# Fitting a nanobody to Lactococcus lactoylglutathione lyase

The site on Lactococcus lactoylglutathione lyase posed a problem of mixed chemistry. Its strands and adjoining loops placed leucine, isoleucine and valine beside serine, threonine, asparagine and backbone polar groups. A binder had to cover the greasy surface without leaving those polar groups short of hydrogen-bond partners.

Target sequence: MITLNVNSLVNAEIFWKTLGLEDEIALNEAPESVPQNLAVEVKHLKEIYDKVVDLGLALSPITATADHRQLFSFVGPEGNLFILIEQEQK

Starting nanobody sequence: QVKLEESGGGLVQAGGSLRLSCAASGSTSSLYVMGWFRQAPGKEREFVADILLLFGITYYADSVKGRFTIYRDNYKNTVYLQMNSLKPEDTAVYYCNAFDLDDGENYWGQGTQVTVSS

This is the structural model for those sequences.
């Protein structure tokens, strides 16, 4: 789980719940927060990818890390670049 | 570790152009994205442009779209920011940024000053 500073807590809660990632991201309201690059490990990466496509957000194609985990990135509503990496299974 | 070194800043008249360079050195094989942020005095650092190194896909802040172009040198770990039609509000210290997939870290340069006079 990562902590994300957001300008609008309400909008961010809706967004991450829409992606099904409310358990992976803890939100902190910080009105003067600025965009940054963030890596997030997620389950079900392809499902999330399809949701991001449906939202019309700018995103990369899916590729893989050197250890063969899938990843893609997208630009969130406050300008952060999120790099989503599929979590290793036990 | 990754080191980033910016260059190309300076003083320029409004309407002019500058090209910034950022050379990455060290353990660069797992860099995913490189980009530029800027900080004007008394303001917070803001995003300017990114390039995804594998894909060549670029992203721009709305305030610079159509005026700035980020691109990379295919033969070096160097990215450039071509800044055209410069305005006084573009005056800032410009910082190079890189994100490394291997350690999950953001790296920052020391910054290069850009000053646009009216």

Every structure and every effect on binding came from computational prediction, and none was measured. Each variant was compared with the working design, meaning the best design up to that point. Numbering runs sequentially along each chain rather than by an antibody scheme, and all mutations were in the binder.

## L52E and F55Y

The L52E/F55Y variant seemed, in prediction, to bind less strongly than the starting design. In CDR2, L52 had grazed target S60, S73 and L81, while F55 had rested on target S60, P61 and T63. The variant could not be placed reliably, so contacts could not explain the loss.

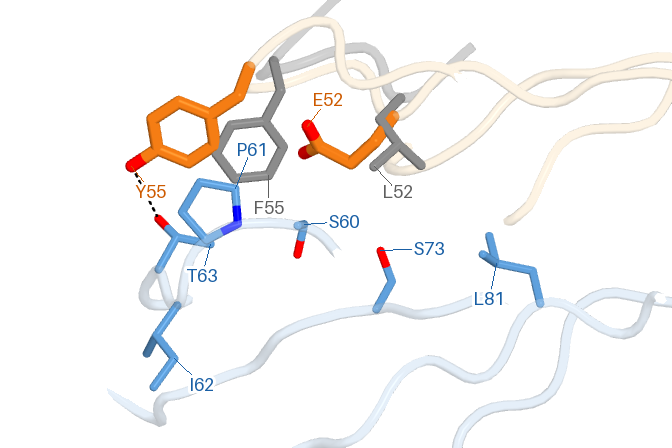
L52E and F55Y near target S60, P61, T63, S73 and L81, with old side chains gray, new ones orange and target residues blue. These views use one predicted model apiece and draw its polar contacts as dashes; some don't hold up in repeat predictions, and the text doesn't count them.

## F99K

Built from the starting design, the F99K variant was predicted to be the weaker binder by far. F99 in CDR3 had covered target A39 and I83. No dependable binding geometry emerged with lysine, probably because a charge suited this nonpolar patch poorly.

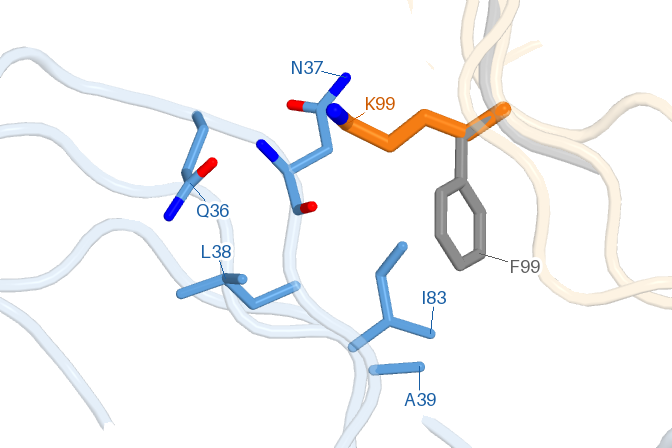
F99K, laid onto the earlier pose, near target N37, A39 and I83.

## V33K and N106H

Carrying V33K and N106H, the binder was expected to bind far worse than the working design. V33 in CDR1 had touched target L81, and N106 in CDR3 had hydrogen-bonded to the backbone of target N37. Lysine beside leucine was a plausible liability, but the pose was uncertain and the mutations were not separated.

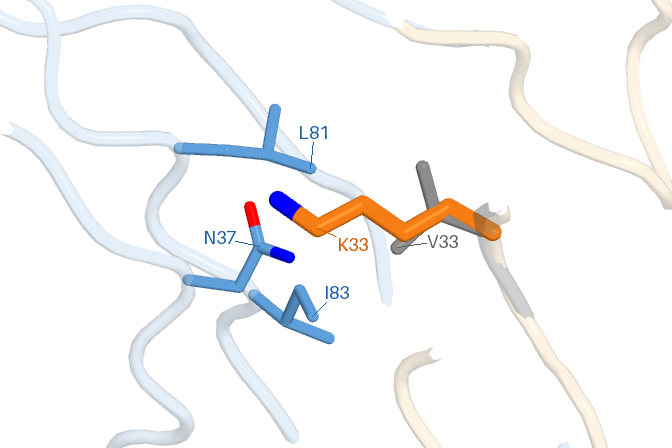
V33K, laid onto the earlier pose, near target N37, L81 and I83.

## V33S and E105K

V33S and E105K were evaluated together and gave a looser predicted binder. Serine offered less nonpolar surface for target L81, while E105K reversed a CDR3 charge that had no stable target partner. Without a trustworthy pose, either could have been responsible.

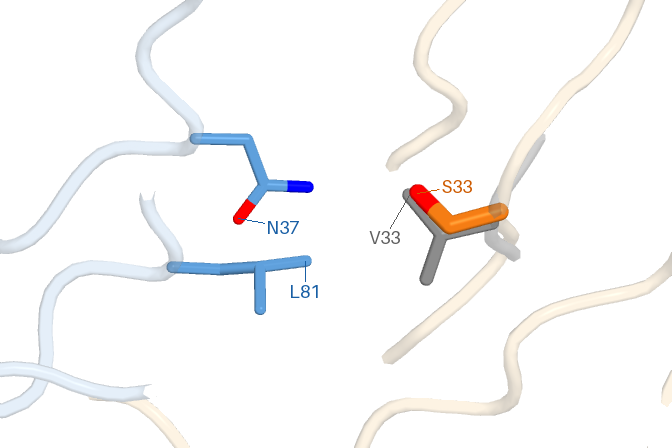
V33S beside target N37 and L81.

## N106D

Predicted engagement of the target by the N106D variant intensified, and it became the working design. Aspartate gave up the backbone hydrogen bond to target N37 and found no lasting contact. Elsewhere, binder D50 replaced N97 in bonding to target N37, binder I57 met target S60, and binder V33 left target L81. The benefit therefore appeared indirect.

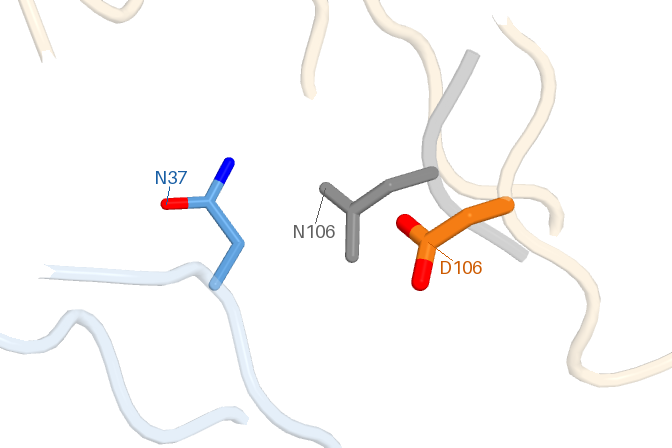
N106D beside target N37.

## G104T

The G104T variant appeared in the model to bind less strongly than the working design. Neither residue at this CDR3 position held a target contact. Binder V33 and N97 regained their earlier contacts, but D50 lost its bond to target N37. Replacing flexible glycine may have changed how the loop sat.

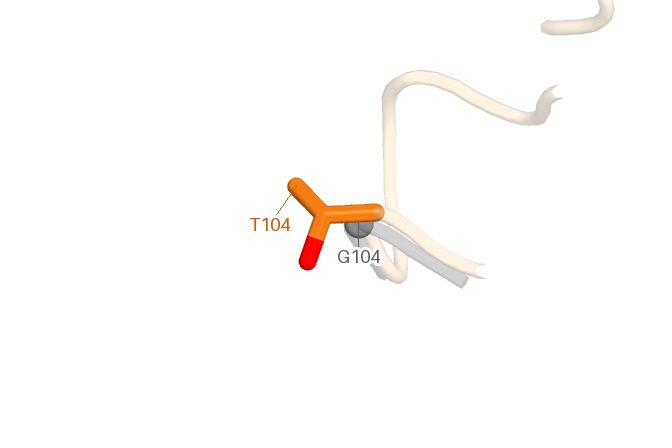
G104T, with no target residue close enough to draw.

## D102E and D106F

The D102E/D106F variant, built from the working design, was a far stronger predicted binder, and both mutations were kept. Where aspartate had lacked a partner, F106 lay against target N37, L38, A39 and I83. Binder Y32 gained a hydrogen bond to the backbone of target S73, N97 bonded to target N37 again, and F99 reached target I85.

Position 102, also in CDR3, had no persistent contact before or after. Burial of the new ring was thus the likelier explanation, although neither mutation was tested alone.

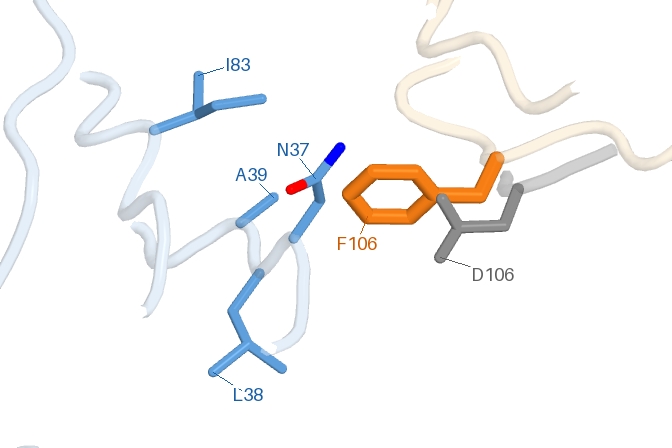
D106F with target N37, L38, A39 and I83.

## L54D and F106Y

With L54D and F106Y, the binder was computed to bind worse than the working design. In CDR2, aspartate lost leucine's contact with target T63. Y106 hydrogen-bonded to the backbone of target N37 and A39 but packed against N37 alone. The new bonds apparently did not repay the packing lost at the two positions.

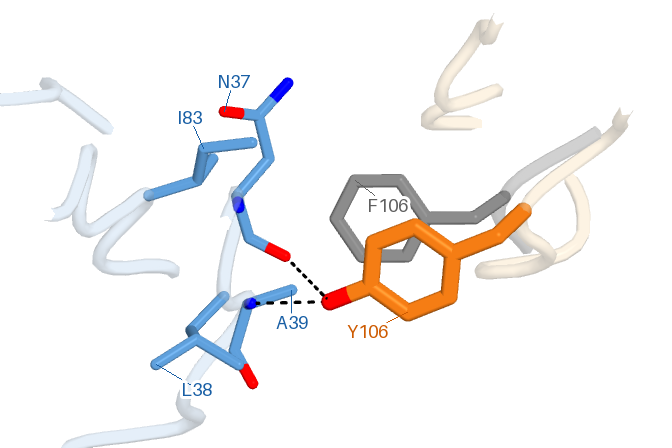
F106Y with target N37, L38, A39 and I83.

## Y32Q and N97S

Evaluation of Y32Q with N97S yielded a far looser predicted binder. Y32 in CDR1 had served both sides of the site's chemistry, lying against target L71, S73 and I83 while hydrogen-bonding to S60 and S73. N97 in CDR3 had bonded to target N37. The variant had no reliable pose, and either the missing ring or serine's shorter reach could have contributed.

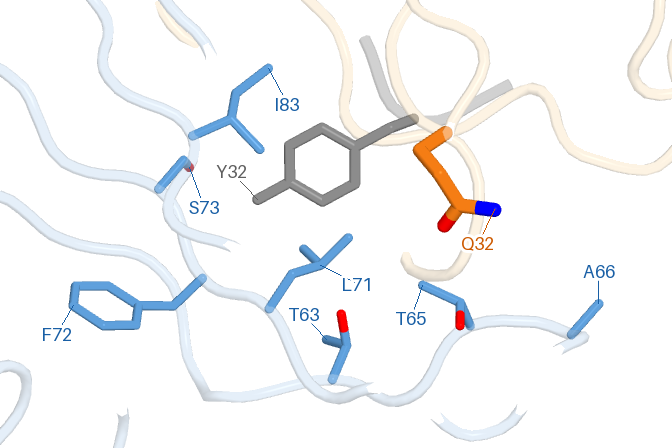
Y32Q near target T63, L71, S73 and I83.

## F55W

Modelled engagement by the F55W variant stayed about the same, and the working design was retained. Tryptophan covered the same target residues as phenylalanine, S60, P61 and T63, while binder L54 lost contact with T63. The larger ring brought no evident advantage here.

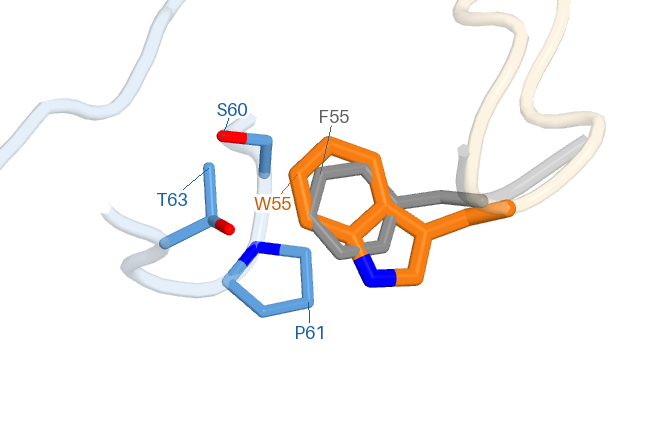
F55W with target S60, P61 and T63.

## F55L and F106H

The F55L/F106H variant seemed, by computation, to bind far less strongly than the working design. It replaced two packed phenyl rings, one around target P61 and the other around target A39 and I83. Smaller leucine and more polar histidine may have covered these patches poorly, but no credible pose was available to confirm this.

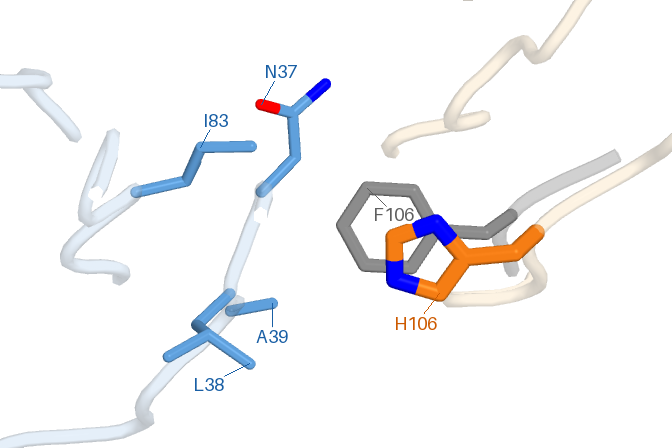
F106H near target N37, L38, A39 and I83.

## L52W and F106H

Made from the working design, the L52W/F106H variant was predicted to be much the weaker binder. L52 had only brushed target S60, S73 and L81, which did not guarantee room for tryptophan. The complex could not be modelled with confidence. A second large loss involving H106 cast suspicion on histidine without isolating it.

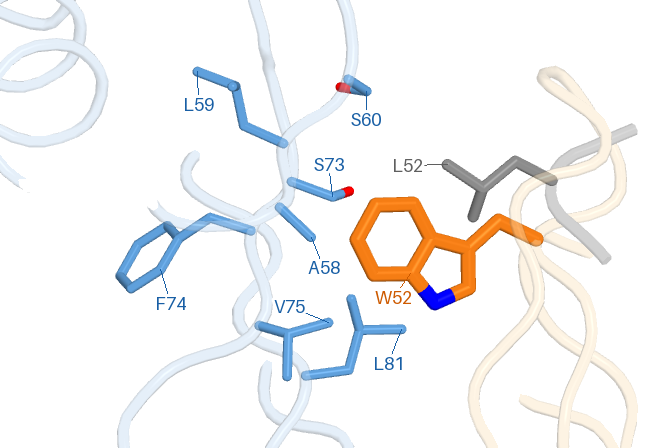
L52W near target S60, S73, V75 and L81.

## I57Y

Carrying I57Y, the binder was predicted to bind worse than the working design. Isoleucine in CDR2 had lightly touched target L59, S60 and P61, whereas tyrosine settled against S60 and P61. The closer contact did not explain the decline.

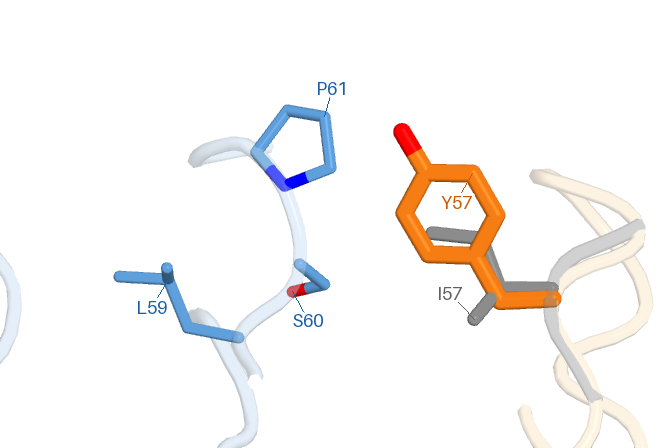
I57Y with target L59, S60 and P61.

## L101V and F106V

L101V and F106V were assessed together, and the result was a looser binder in the model. V101 in CDR3 kept leucine's contact with target L71, but V106 no longer held target N37, L38, A39 or I83, presumably being too short. New contacts from binder E102 to target T65 and A66 did not compensate.

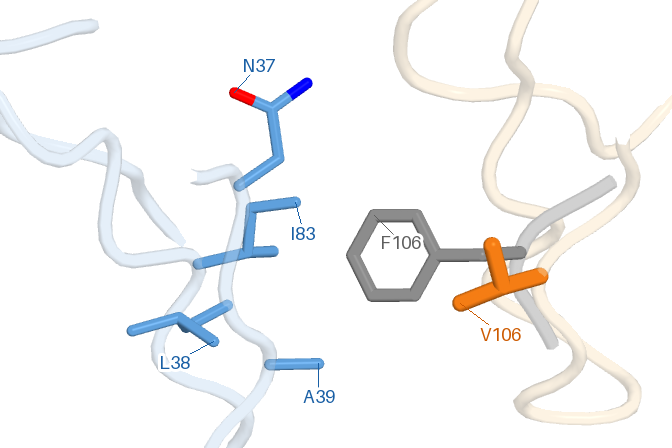
F106V near target N37, L38, A39 and I83.

## F55W and G104T

Computed engagement by the F55W/G104T variant strengthened, and both mutations entered the working design. W55 stayed on target S60, P61 and T63, while T104, unlike glycine, reached target T65 and I85. Binder Y32 added contact with target T63, L101 met target T65, and framework F47 formed a backbone hydrogen bond with target P35.

F55W alone had been neutral, and G104T had hurt an earlier design. Threonine's value therefore seemed to depend on its background, which now included W55, E102 and F106.

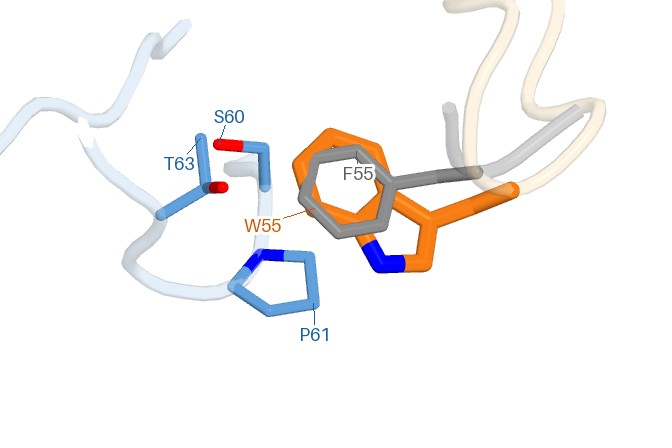
F55W beside target S60, P61 and T63.

## Y32N and E102D

The Y32N/E102D variant appeared, in prediction, to bind far less strongly than the working design. N32 merely skimmed target T63 and L71, losing tyrosine's broad packing and its hydrogen bonds to target S60 and S73. D102 made fuller contact with target A66 than glutamate had, so the tyrosine's removal was the more plausible cause.

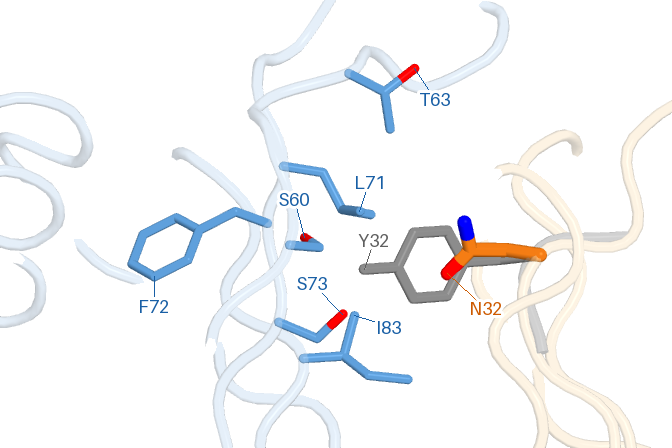
Y32N near target S60, T63, L71, S73 and I83.

## W55N

Derived from the working design, the W55N variant was the weaker predicted binder. Tryptophan had spanned target S60, P61 and T63, but asparagine only grazed P61. This single mutation suggested that the patch rewarded a broad ring over a small polar group, despite its two hydroxyls.

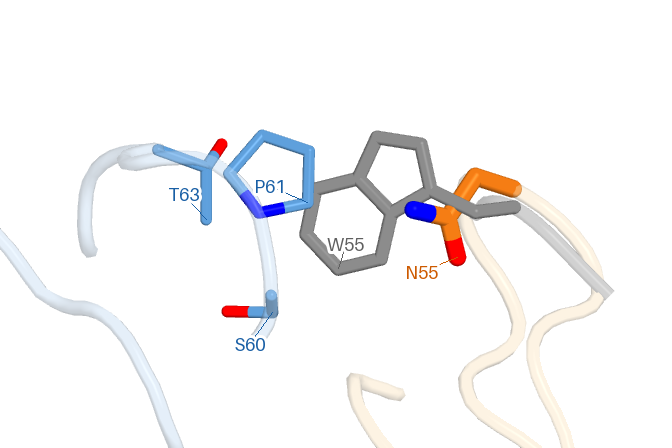
W55N with target S60, P61 and T63.

## W55S and T104N

Bearing W55S and T104N, the binder was expected to bind far worse than the working design. S55 lost hold of the patch around target P61, and N104 exchanged contact with target T65 and I85 for a hydrogen bond to target E41. Binder Y32 left target T63, and framework R45 and F47 lost their bonds to target Q36 and P35, respectively. The disturbance apparently spread beyond the mutated positions.

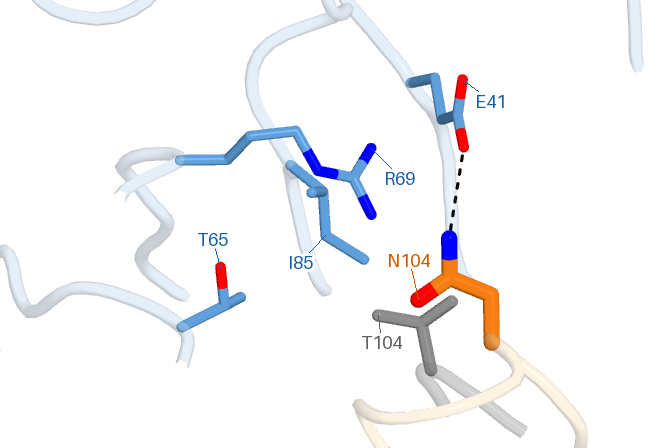
T104N near target E41, T65, R69 and I85.

## The design carrying F55W, D102E, G104T and N106F

The best design overall came from the F55W/G104T variant and also carried D102E and N106F, the latter reached through aspartate. It was predicted to bind far better than the start, with a confidently modelled interface.

Final sequence: QVKLEESGGGLVQAGGSLRLSCAASGSTSSLYVMGWFRQAPGKEREFVADILLLWGITYYADSVKGRFTIYRDNYKNTVYLQMNSLKPEDTAVYYCNAFDLEDTEFYWGQGTQVTVSS

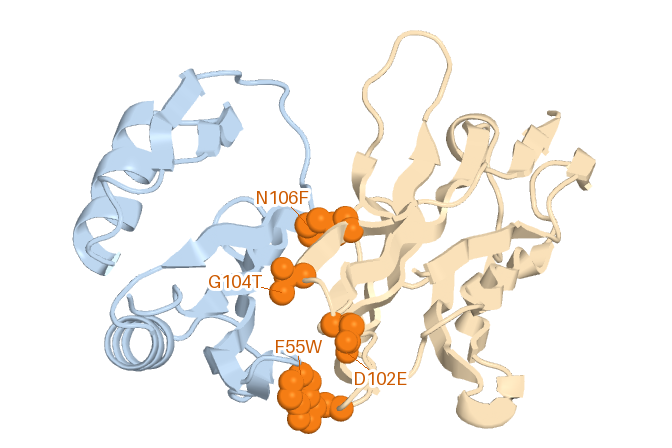
The whole final complex, with the target pale blue, the binder pale orange and side chains that differ from the start as orange spheres.

## What this target wanted from a binder

The predictions favored aromatic residues at four binder positions. F99 and F106 covered the strand surface around target A39 and I83, Y32 combined packing with hydrogen bonds to target S60 and S73, and tryptophan or phenylalanine at 55 lay over target P61. Around them, binder Y59 covered target V75 and L81, L101 met target T65 and L71, and polar D50 and N97 bonded to target N37. Framework residues held the target's V34 to N37 stretch. Threonine at 104 was favored only in the later background.

The predictions disfavored lysine at 99, tyrosine at 57 and small polar residues at 55. On the less certain evidence of paired mutations, they also argued against amides at 32, lysine or serine at 33, glutamate or tryptophan at 52, and replacing F106 with tyrosine, histidine or valine. Variants that traded packing for new hydrogen bonds, as with Y106 and N104, were predicted to bind more weakly.